# Fitting a nanobody to ribosomal protein bS6

The surface covered by this nanobody consisted of one face of a helix, a short loop and the strand that followed, with aliphatic side chains lying among polar and charged ones. It belonged to the target bS6, a protein of the bacterial small ribosomal subunit.

Target sequence: MNECVKACPWEGVRTLAKRQYEAILILNPNVTEEELGTVQERVLNQIAVRGGEVSRVDTWGRRRMFYPIKHSRDGHYVICHFVADAPAIKLIENNWRITDGLLRHLVVRLGDA

Starting nanobody sequence: QVQLVETGGGLVQPGGSLRLSCTASGFTLEYRAMNWVRQAPGKGLEWLSGISGLKGTISYADSVKGRFTISRDNAKNTLYLQMNSLQPDDTAVYFCARSNSLLITPDLGLFDYWGQGTQVTVSS

Predicted starting complex, target first:
């Protein structure tokens, strides 16, 4: 099991664009609590499969959106912090754009990891 | 550095119980699916149980269902396996393994980090 060599690219760690990010994820609030949990897991899973490391997830719950999407005025807000390679962000966001139940996402870079 | 360290193995008589612990460092255990896997002497790897990230959905292989209980303590970043009613064919090295995702899978090829394993021996 030489998984460390692939999952621990030690030689390039300082030269890779490892960054700390905050994602604001706004989920469709008009679903069951179980469905909401399933969508949240799927959304966060996109970070993990791209080599990102989630460190914090805060659920703010149902809140009014500043810019409503269609006729929805509310969203279920989830804030997460994670570390990822900078190139991974575009891939993660591309998957989020086609994720059912995710109304909006915003990724903000917090700093160097 | 991601690291998984198993403890709690040992020698136990048939019918006995053991609790294994797996302490994780370098990542937040709650946000990954976590697994127990064993390898009996001369045998291949056998997936035993998993717990999903965040929600904590649990699944067991049929061979251990009802006897083993997986759990985690997110505050201690630690995964547990309570093993009851142990029999000689439960003798194996037991591994803690992290999935590359939050979702449960018995596909061992999708586990990106493994502990060193802890020996469990069930013998009279």
């Amino acid at each position: 099991m030489n998984e460390c060599v692939k999952a621990c690219p030690w030689e390039g760690v300082r030269t890779l664009a490892k960054r700390q990010y905050e994602a604001i994820l706004i989920l469709n609030p008009n679903v069951t609590e179980e469905e909401l949990g399933t969508v949240q897991e799927r959304v966060l899973n996109q970070i993990a499969v791209r080599g990102g490391e989630v460190s914090r997830v805060d659920t703010w719950g149902r809140r009014r959106m500043f810019y409503p999407i269609k006729h929805s005025r509310d969203g279920h807000y989830v804030i997460c912090h994670f570390v990822a390679d900078a190139p991974a962000i575009k891939l993660i966001e591309n998957n989020w754009r086609i994720t059912d139940g995710l109304l909006r996402h915003l990724v903000v870079r917090l700093g160097d990891a | 550095q991601v690291q998984l360290v198993e403890t709690g193995g040992g020698l136990v008589q048939p019918g006995g119980s053991l609790r294994l612990s797996c302490t994780a460092s370098g990542f937040t255990l709650e946000y990954r699916a976590m697994n127990w896997v064993r390898q009996a002497p001369g045998k291949g790897l056998e997936w035993l149980s998993g717990i999903s990230g965040l929600k904590g959905t649990i699944s067991y292989a049929d061979s251990v269902k009802g006897r083993f209980t997986i759990s985690r303590d997110n505050a201690k970043n630690t995964l547990y396996l309570q093993m009851n009613s142990l029999q000689p064919d439960d003798t194996a090295v037991y591994f803690c393994a992290r999935s590359n995702s939050l979702l449960i899978t018995p596909d061992l090829g999708l586990f990106d980090y493994w502990g060193q394993g802890t020996q469990v021996t069930v013998s009279s």

All structures and outcomes here were computed from a model and remain unverified by measurement. Residues were numbered sequentially along each chain, rather than by an antibody scheme. Every mutation was made in the binder, and each mutant was built from and compared with the current lead, the best design up to that point.

## Mutant 1

Changing Tyr31 to Leu, Arg32 to Ala and Gly53 to Gln greatly reduced predicted binding. In the starting binder's CDR1, Tyr31 had lain along target residues Val54 to Val57, hydrogen-bonding to the Val57 backbone. Its neighbour Arg32 had packed against target Ala48, hydrogen-bonded to the Gly52 backbone and formed a salt bridge with Glu53. In CDR2, Gly53 had only grazed target Glu41.

The mutant could not be placed reliably. Shortening the CDR1 side chains was a plausible cause, although no mutation was isolated. The starting design remained the current lead.

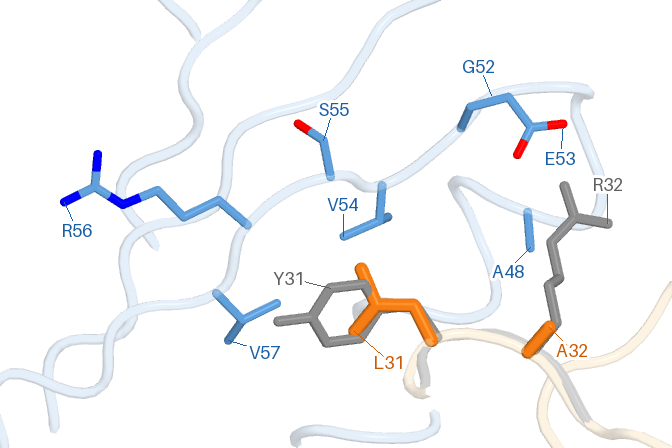
Tyr31 to Leu and Arg32 to Ala, laid onto the earlier pose, with old side chains gray, new ones orange, and target Ala48 and Gly52 to Val57 blue. Only one of the repeated predictions is pictured each time, with dashes for its possible hydrogen bonds; the text counts only contacts that most of the models share.

## Mutant 2

Predicted binding improved with Gly109 to Ser. Neither residue at this CDR3 position kept in contact with the target, but the binder shifted its pose. Serine restricts the backbone more than glycine and may have influenced the loop's shape; direct contacts did not explain the gain. This mutant became the current lead.

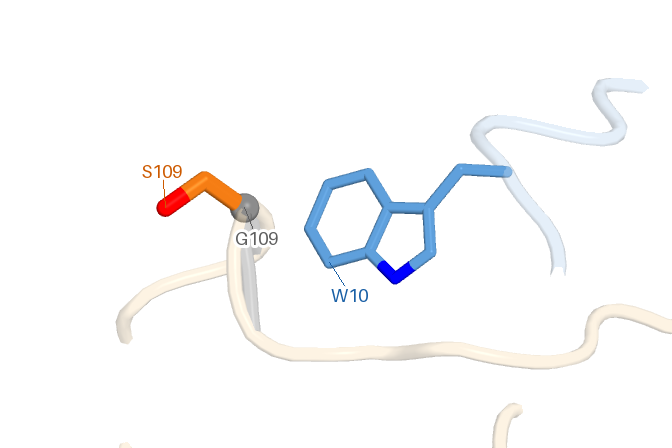
Gly109 to Ser with target Trp10, the old binder laid onto the new pose.

## Mutant 3

For this binder, Asn100 to Arg hindered modelled binding. Both side chains at this CDR3 position merely brushed target Ala48 and Val49. The pose moved, and binder Ser101 gained a hydrogen bond to target Asn45, so the contacts offered no clear reason for the decline. The mutation was set aside.

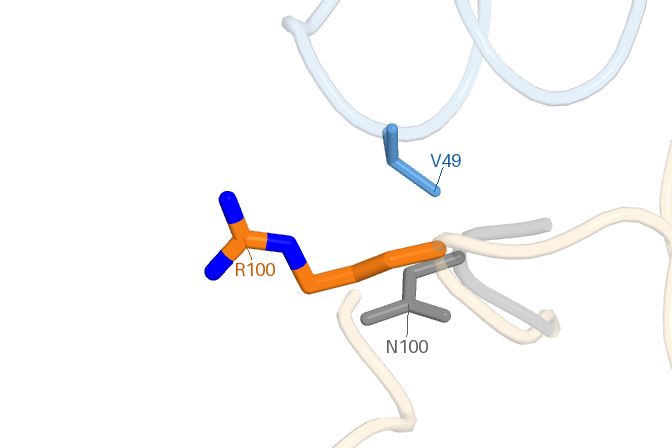
Asn100 to Arg beside target Val49.

## Mutant 4

The effect of Tyr31 to Thr, Leu110 to His and Phe111 to Val was a large drop in predicted binding. No dependable pose emerged. Threonine was probably too small to replace the tyrosine ring along the target strand. Binder Leu110 and Phe111 had made no lasting target contact, but replacing them might have disturbed CDR3. The current lead stood.

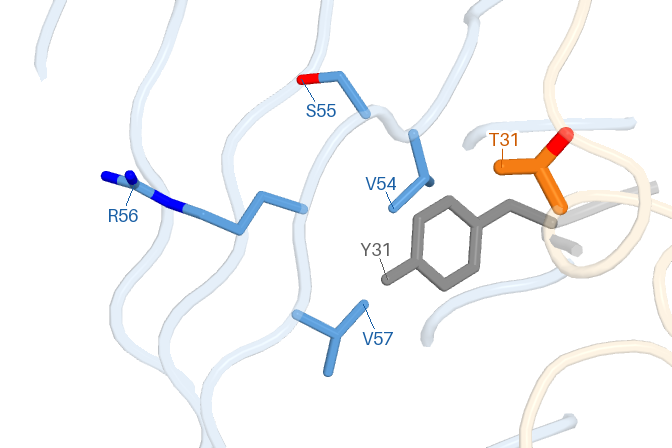
Tyr31 to Thr beside target Val54 to Val57.

## Mutant 5

Computed binding worsened sharply with Lys55 to Thr, Leu102 to Tyr and Ser109 to Leu. Binder Lys55 had rested against target Glu41. In CDR3, Leu102 had packed against target Leu44 and Asn45, its backbone hydrogen-bonding to the latter, while Ser109 had no regular partner. The mutant's placement was uncertain, and it was discarded. Tyrosine may have been too bulky against the helix, but the other mutations could also have contributed.

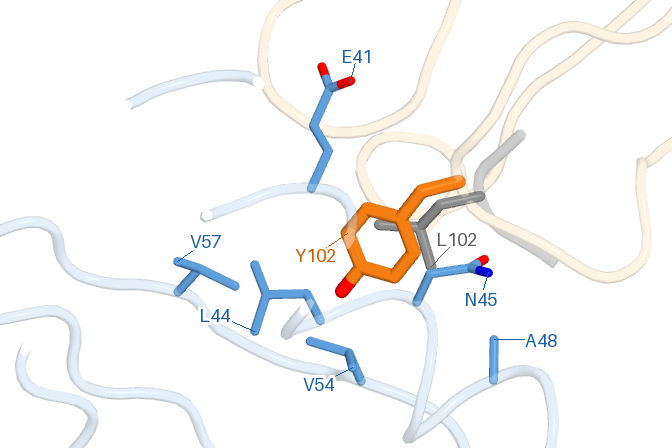
Leu102 to Tyr among target Glu41, Leu44, Asn45, Ala48, Val54 and Val57.

## Mutant 6

Thr105 to Ile was predicted to hinder binding. This CDR3 threonine had no persistent contact with the target, yet exchanging its polar side chain for a larger hydrocarbon left the pose uncertain. The contacts did not account for the result, and threonine was retained.

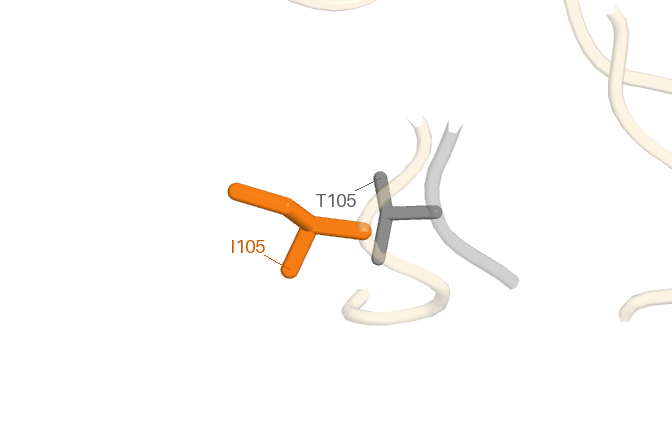
Thr105 to Ile, with no target residue near enough to draw.

## Mutant 7

Together, Thr28 to Asp, Ser109 to Leu and Leu110 to Glu reduced expected binding. In CDR1, Thr28 had lightly touched target Val54 and Ser55, while neither CDR3 position had engaged the target consistently. The mutant added negative charge and removed the serine that had helped earlier, but without a reliable pose these effects could not be traced. It was not kept.

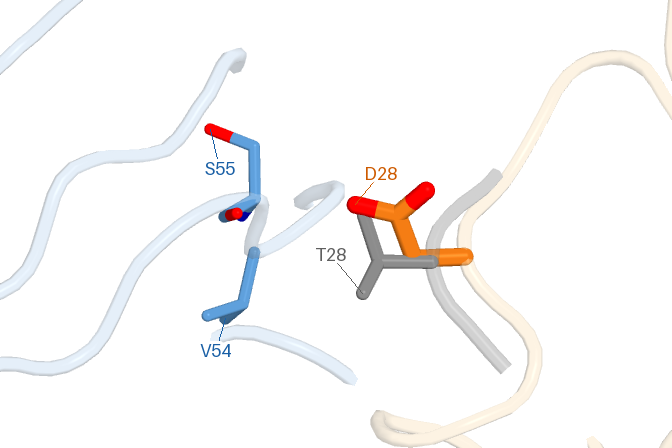
Thr28 to Asp near target Val54 and Ser55.

## Mutant 8

Predicted binding worsened greatly with Leu102 to Asp. The leucine had covered target Leu44 and Asn45, whereas the mutant found no convincing placement. Since the hydrogen bond to Asn45 had come from the binder backbone, the likelier problem was the side chain: aspartate offers little nonpolar surface, and its charge is costly to bury against a leucine. Binder Leu102 stayed.

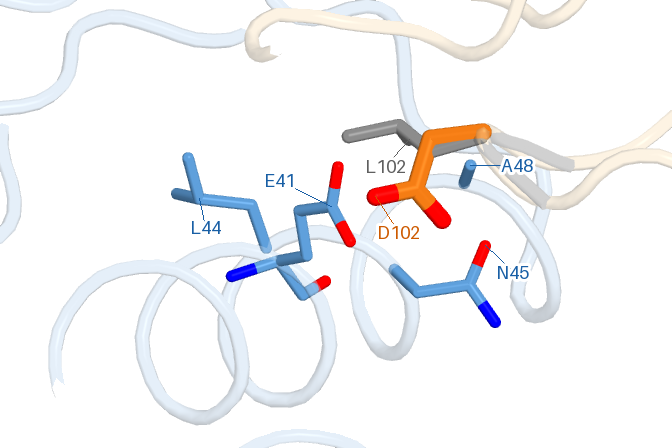
Leu102 to Asp, laid onto the earlier pose, with target Glu41, Leu44, Asn45 and Ala48.

## Mutant 9

For this binder, Thr28 to Leu, Tyr31 to Leu and Leu110 to Val severely hindered modelled binding. Of the original residues, only Tyr31 had made substantial contact, along the target strand. The mutant lacked a trustworthy pose and was dropped. Like mutants 1 and 4, it suggested a need for the broad ring at binder position 31, though accompanying mutations again clouded the inference.

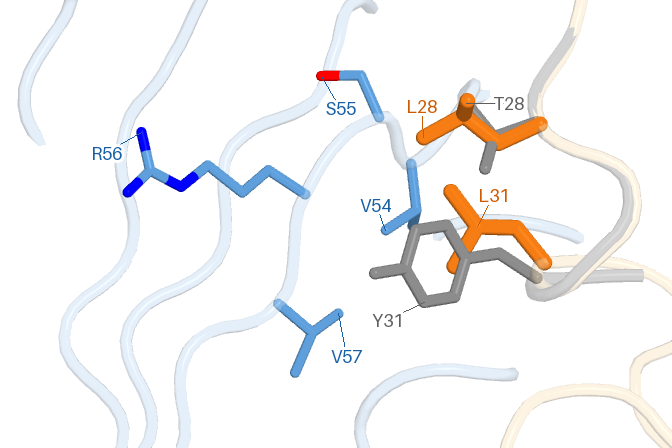
Tyr31 to Leu and Thr28 to Leu, laid onto the earlier pose, with target Val54 to Val57.

## Mutant 10

Combining Leu29 to Ile, Leu54 to Trp and Asn100 to Arg greatly improved predicted binding. In CDR2, Leu54 had only skimmed target Gln40 and Leu44, whereas tryptophan spread across Gly37, Gln40, Glu41 and Leu44. Glycine leaves an opening on a helix surface, which may have accommodated the flat indole ring. Binder Ile29, like the leucine before it, made no sustained contact, and position 100 still grazed target Ala48 and Val49.

The pose also shifted. Binder Arg32 gained a hydrogen bond to the target Ala48 backbone, binder Ser101 gained one to target Asn45, and binder Leu103 settled against target Glu41. This comparison alone could not apportion the credit, and all three mutations entered the current lead.

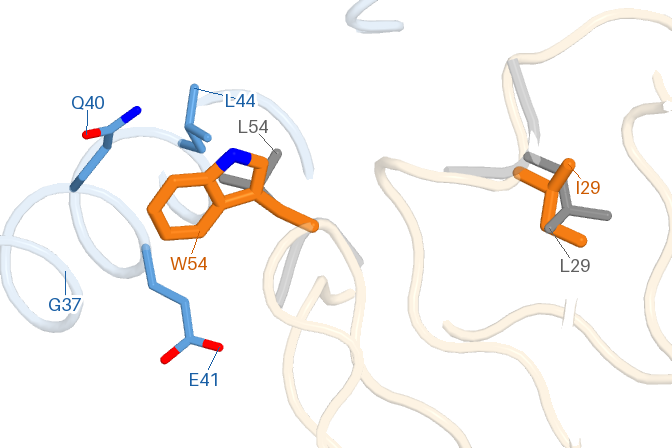
Leu54 to Trp and Leu29 to Ile, with target Gly37, Gln40, Glu41 and Leu44.

## Mutant 11

Computed binding fell steeply with Arg98 to Met. At the base of CDR3, arginine had formed a salt bridge with target Glu53; uncharged methionine found no stable partner. Binder Arg32 also lost its packing and hydrogen bond with target Ala48. The charge pair therefore seemed to help position neighbouring contacts as well, and Arg98 was retained.

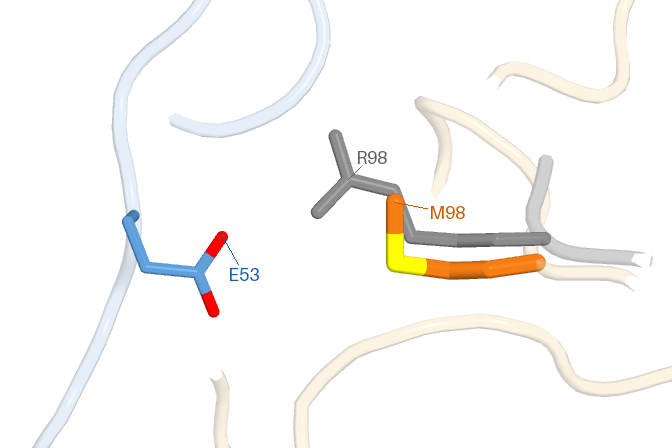
Arg98 to Met beside target Glu53.

## Mutant 12

Reverting Trp54 to Leu strongly hindered predicted binding. Leucine still reached target Glu41 and Leu44 but no longer covered Gly37 and Gln40. This single mutation isolated the tryptophan as an important part of mutant 10, probably because its ring spanned adjacent helical turns. The current lead kept Trp54.

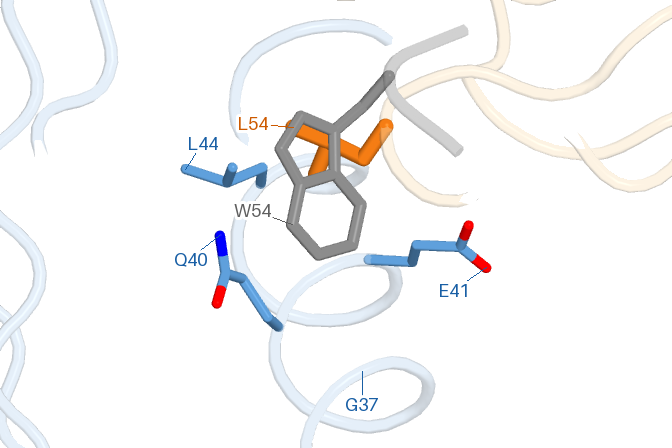
Trp54 to Leu against target Gly37, Gln40, Glu41 and Leu44.

## Mutant 13

Relative to the current lead, Leu110 to Glu improved modelled binding. Neither side chain at this CDR3 position held a target contact, although binder Lys55 now also packed against target Gly37. The benefit was presumably indirect. The same mutation had appeared in mutant 7, where its companions or the earlier background may have obscured its value. This time it was carried forward.

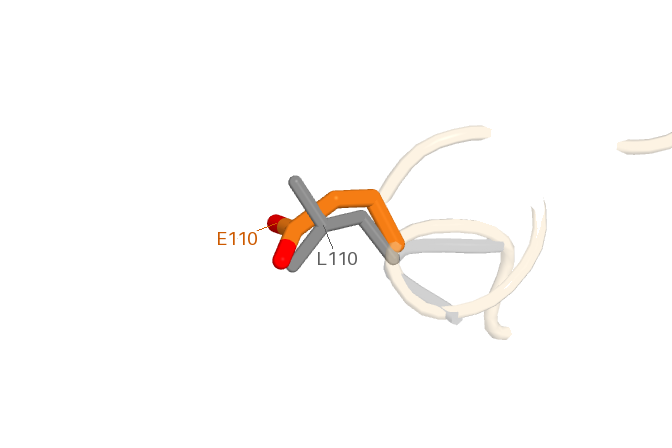
Leu110 to Glu, with no target residue within drawing distance.

## Mutant 14

Predicted binding held about steady with Arg100 to Asn. Either residue made only glancing contact with target Ala48 and Val49. Taken with mutant 3, this suggested that arginine had contributed little to the gain in mutant 10, and that its effect depended on the surrounding sequence. The current lead retained Arg100.

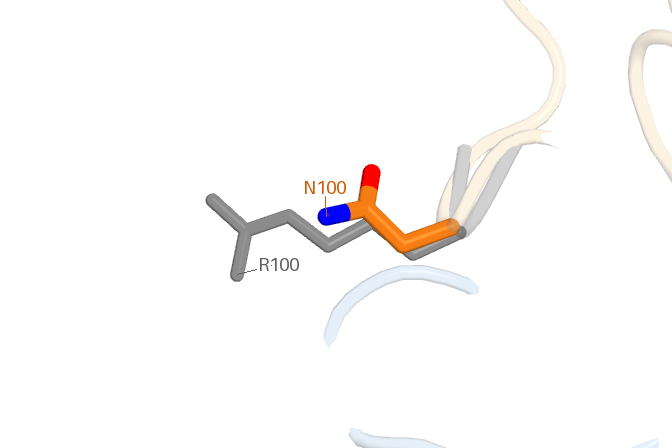
Arg100 to Asn, with no target residue close enough to show.

## Mutant 15

For this binder, Ser101 to Glu greatly hindered expected binding. The small CDR3 serine had sat lightly against target Asn45, Ala48 and Val49; glutamate packed against Val49. Binder Trp54 gained contact with target Val57, but both it and binder Lys55 lost target Gly37, and binder Arg32 lost its hydrogen bond to target Ala48. The longer, charged side chain apparently unsettled the wider interface, and it was not adopted.

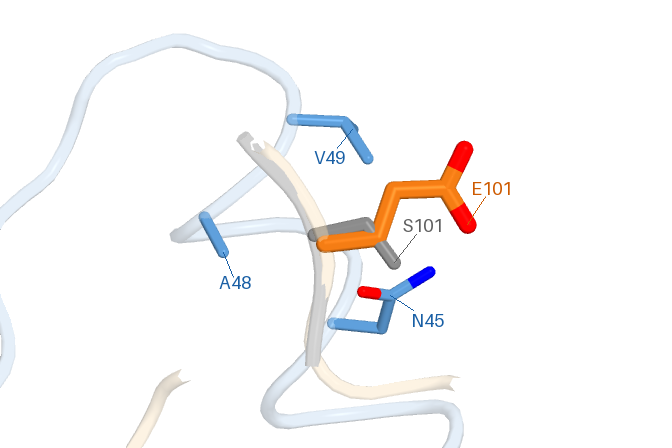
Ser101 to Glu near target Asn45, Ala48 and Val49.

## Mutant 16

The effect of Tyr31 to Phe, Trp54 to Leu and Leu102 to Ile was a large reduction in predicted binding. Phenylalanine preserved the strand packing but, lacking a hydroxyl, lost the hydrogen bond to the target Val57 backbone. Leucine again gave up target Gly37 and Gln40. Isoleucine kept its predecessor's contacts and added target Ala48, while binder Ser52 and the Lys55 backbone gained hydrogen bonds to target Glu41.

Losing tryptophan had been very costly by itself, so the other mutations could not be judged separately. None was kept.

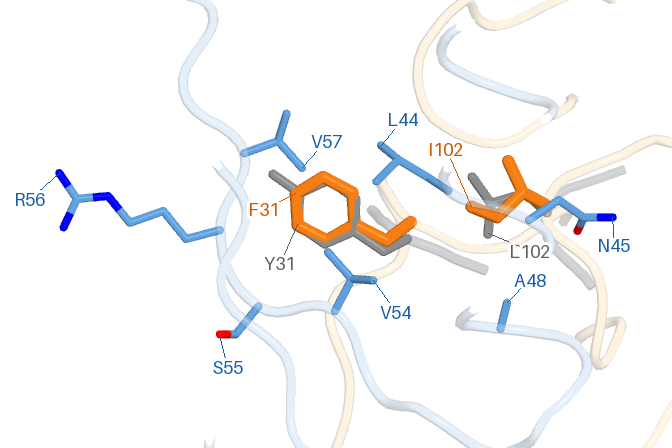
Tyr31 to Phe and Leu102 to Ile, with target Leu44, Asn45, Ala48 and Val54 to Val57.

## Mutant 17

Computed binding worsened greatly with Thr28 to Pro, Tyr31 to Arg and Arg98 to Pro. Neither proline maintained target contact, so the salt bridge from binder position 98 disappeared. The new Arg31 paired with target Glu53 and touched Ser55 but abandoned the rest of the strand.

In the shifted pose, binder Arg32 left target Ala48 and Gly52 for Trp10, binder Trp54 met target Val54, and binder Ser52 hydrogen-bonded to target Glu41. These replacements apparently did not compensate, and the current lead was unchanged.

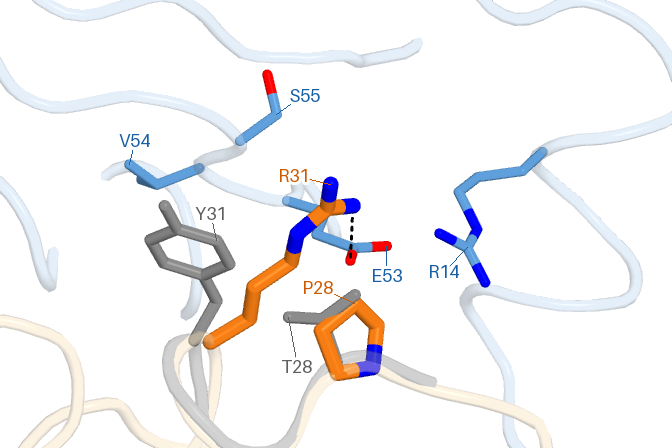
Tyr31 to Arg and Thr28 to Pro with target Arg14, Glu53, Val54 and Ser55, the old binder laid onto the new pose.

## The resulting design

Mutant 13 was the best overall, with a confidently modelled interface and far better predicted binding than the start. It carried Leu29 to Ile, Leu54 to Trp, Asn100 to Arg, Gly109 to Ser and Leu110 to Glu.

Final sequence: QVQLVETGGGLVQPGGSLRLSCTASGFTIEYRAMNWVRQAPGKGLEWLSGISGWKGTISYADSVKGRFTISRDNAKNTLYLQMNSLQPDDTAVYFCARSRSLLITPDLSEFDYWGQGTQVTVSS

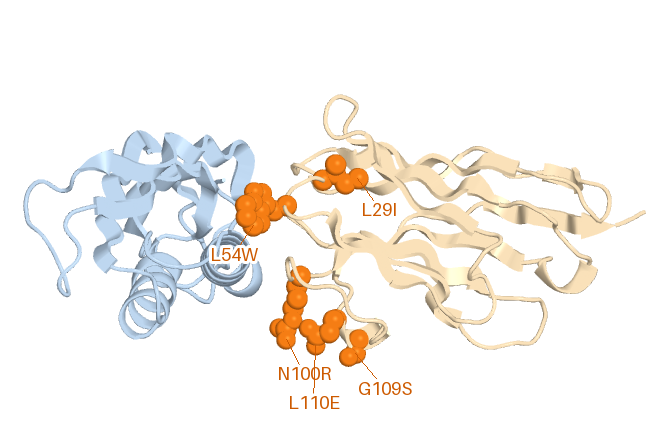
The whole final complex, with the target pale blue, the binder pale orange and side chains differing from the start as orange spheres.

## What the predictions favoured

Against the target helix, the predictions favoured a large aromatic side chain at binder position 54 and an aliphatic one at 102, with binder Lys55 and Leu103 adding packing. Target Glu53 called for positive charge, supplied by binder Arg98 and Arg32. Along the target strand, binder Tyr31 offered both a ring and a hydrogen bond, although neither it nor Arg32 was mutated alone. Away from direct contact, polar Ser109 and Glu110 were preferred in CDR3.

The binder changes to avoid were shrinking Trp54, neutralizing Arg98, placing acidic residues at 101 or 102, exchanging Thr105 for isoleucine and, less certainly, replacing Tyr31. The favoured binder held the target's helix, Glu53 and strand at the same time.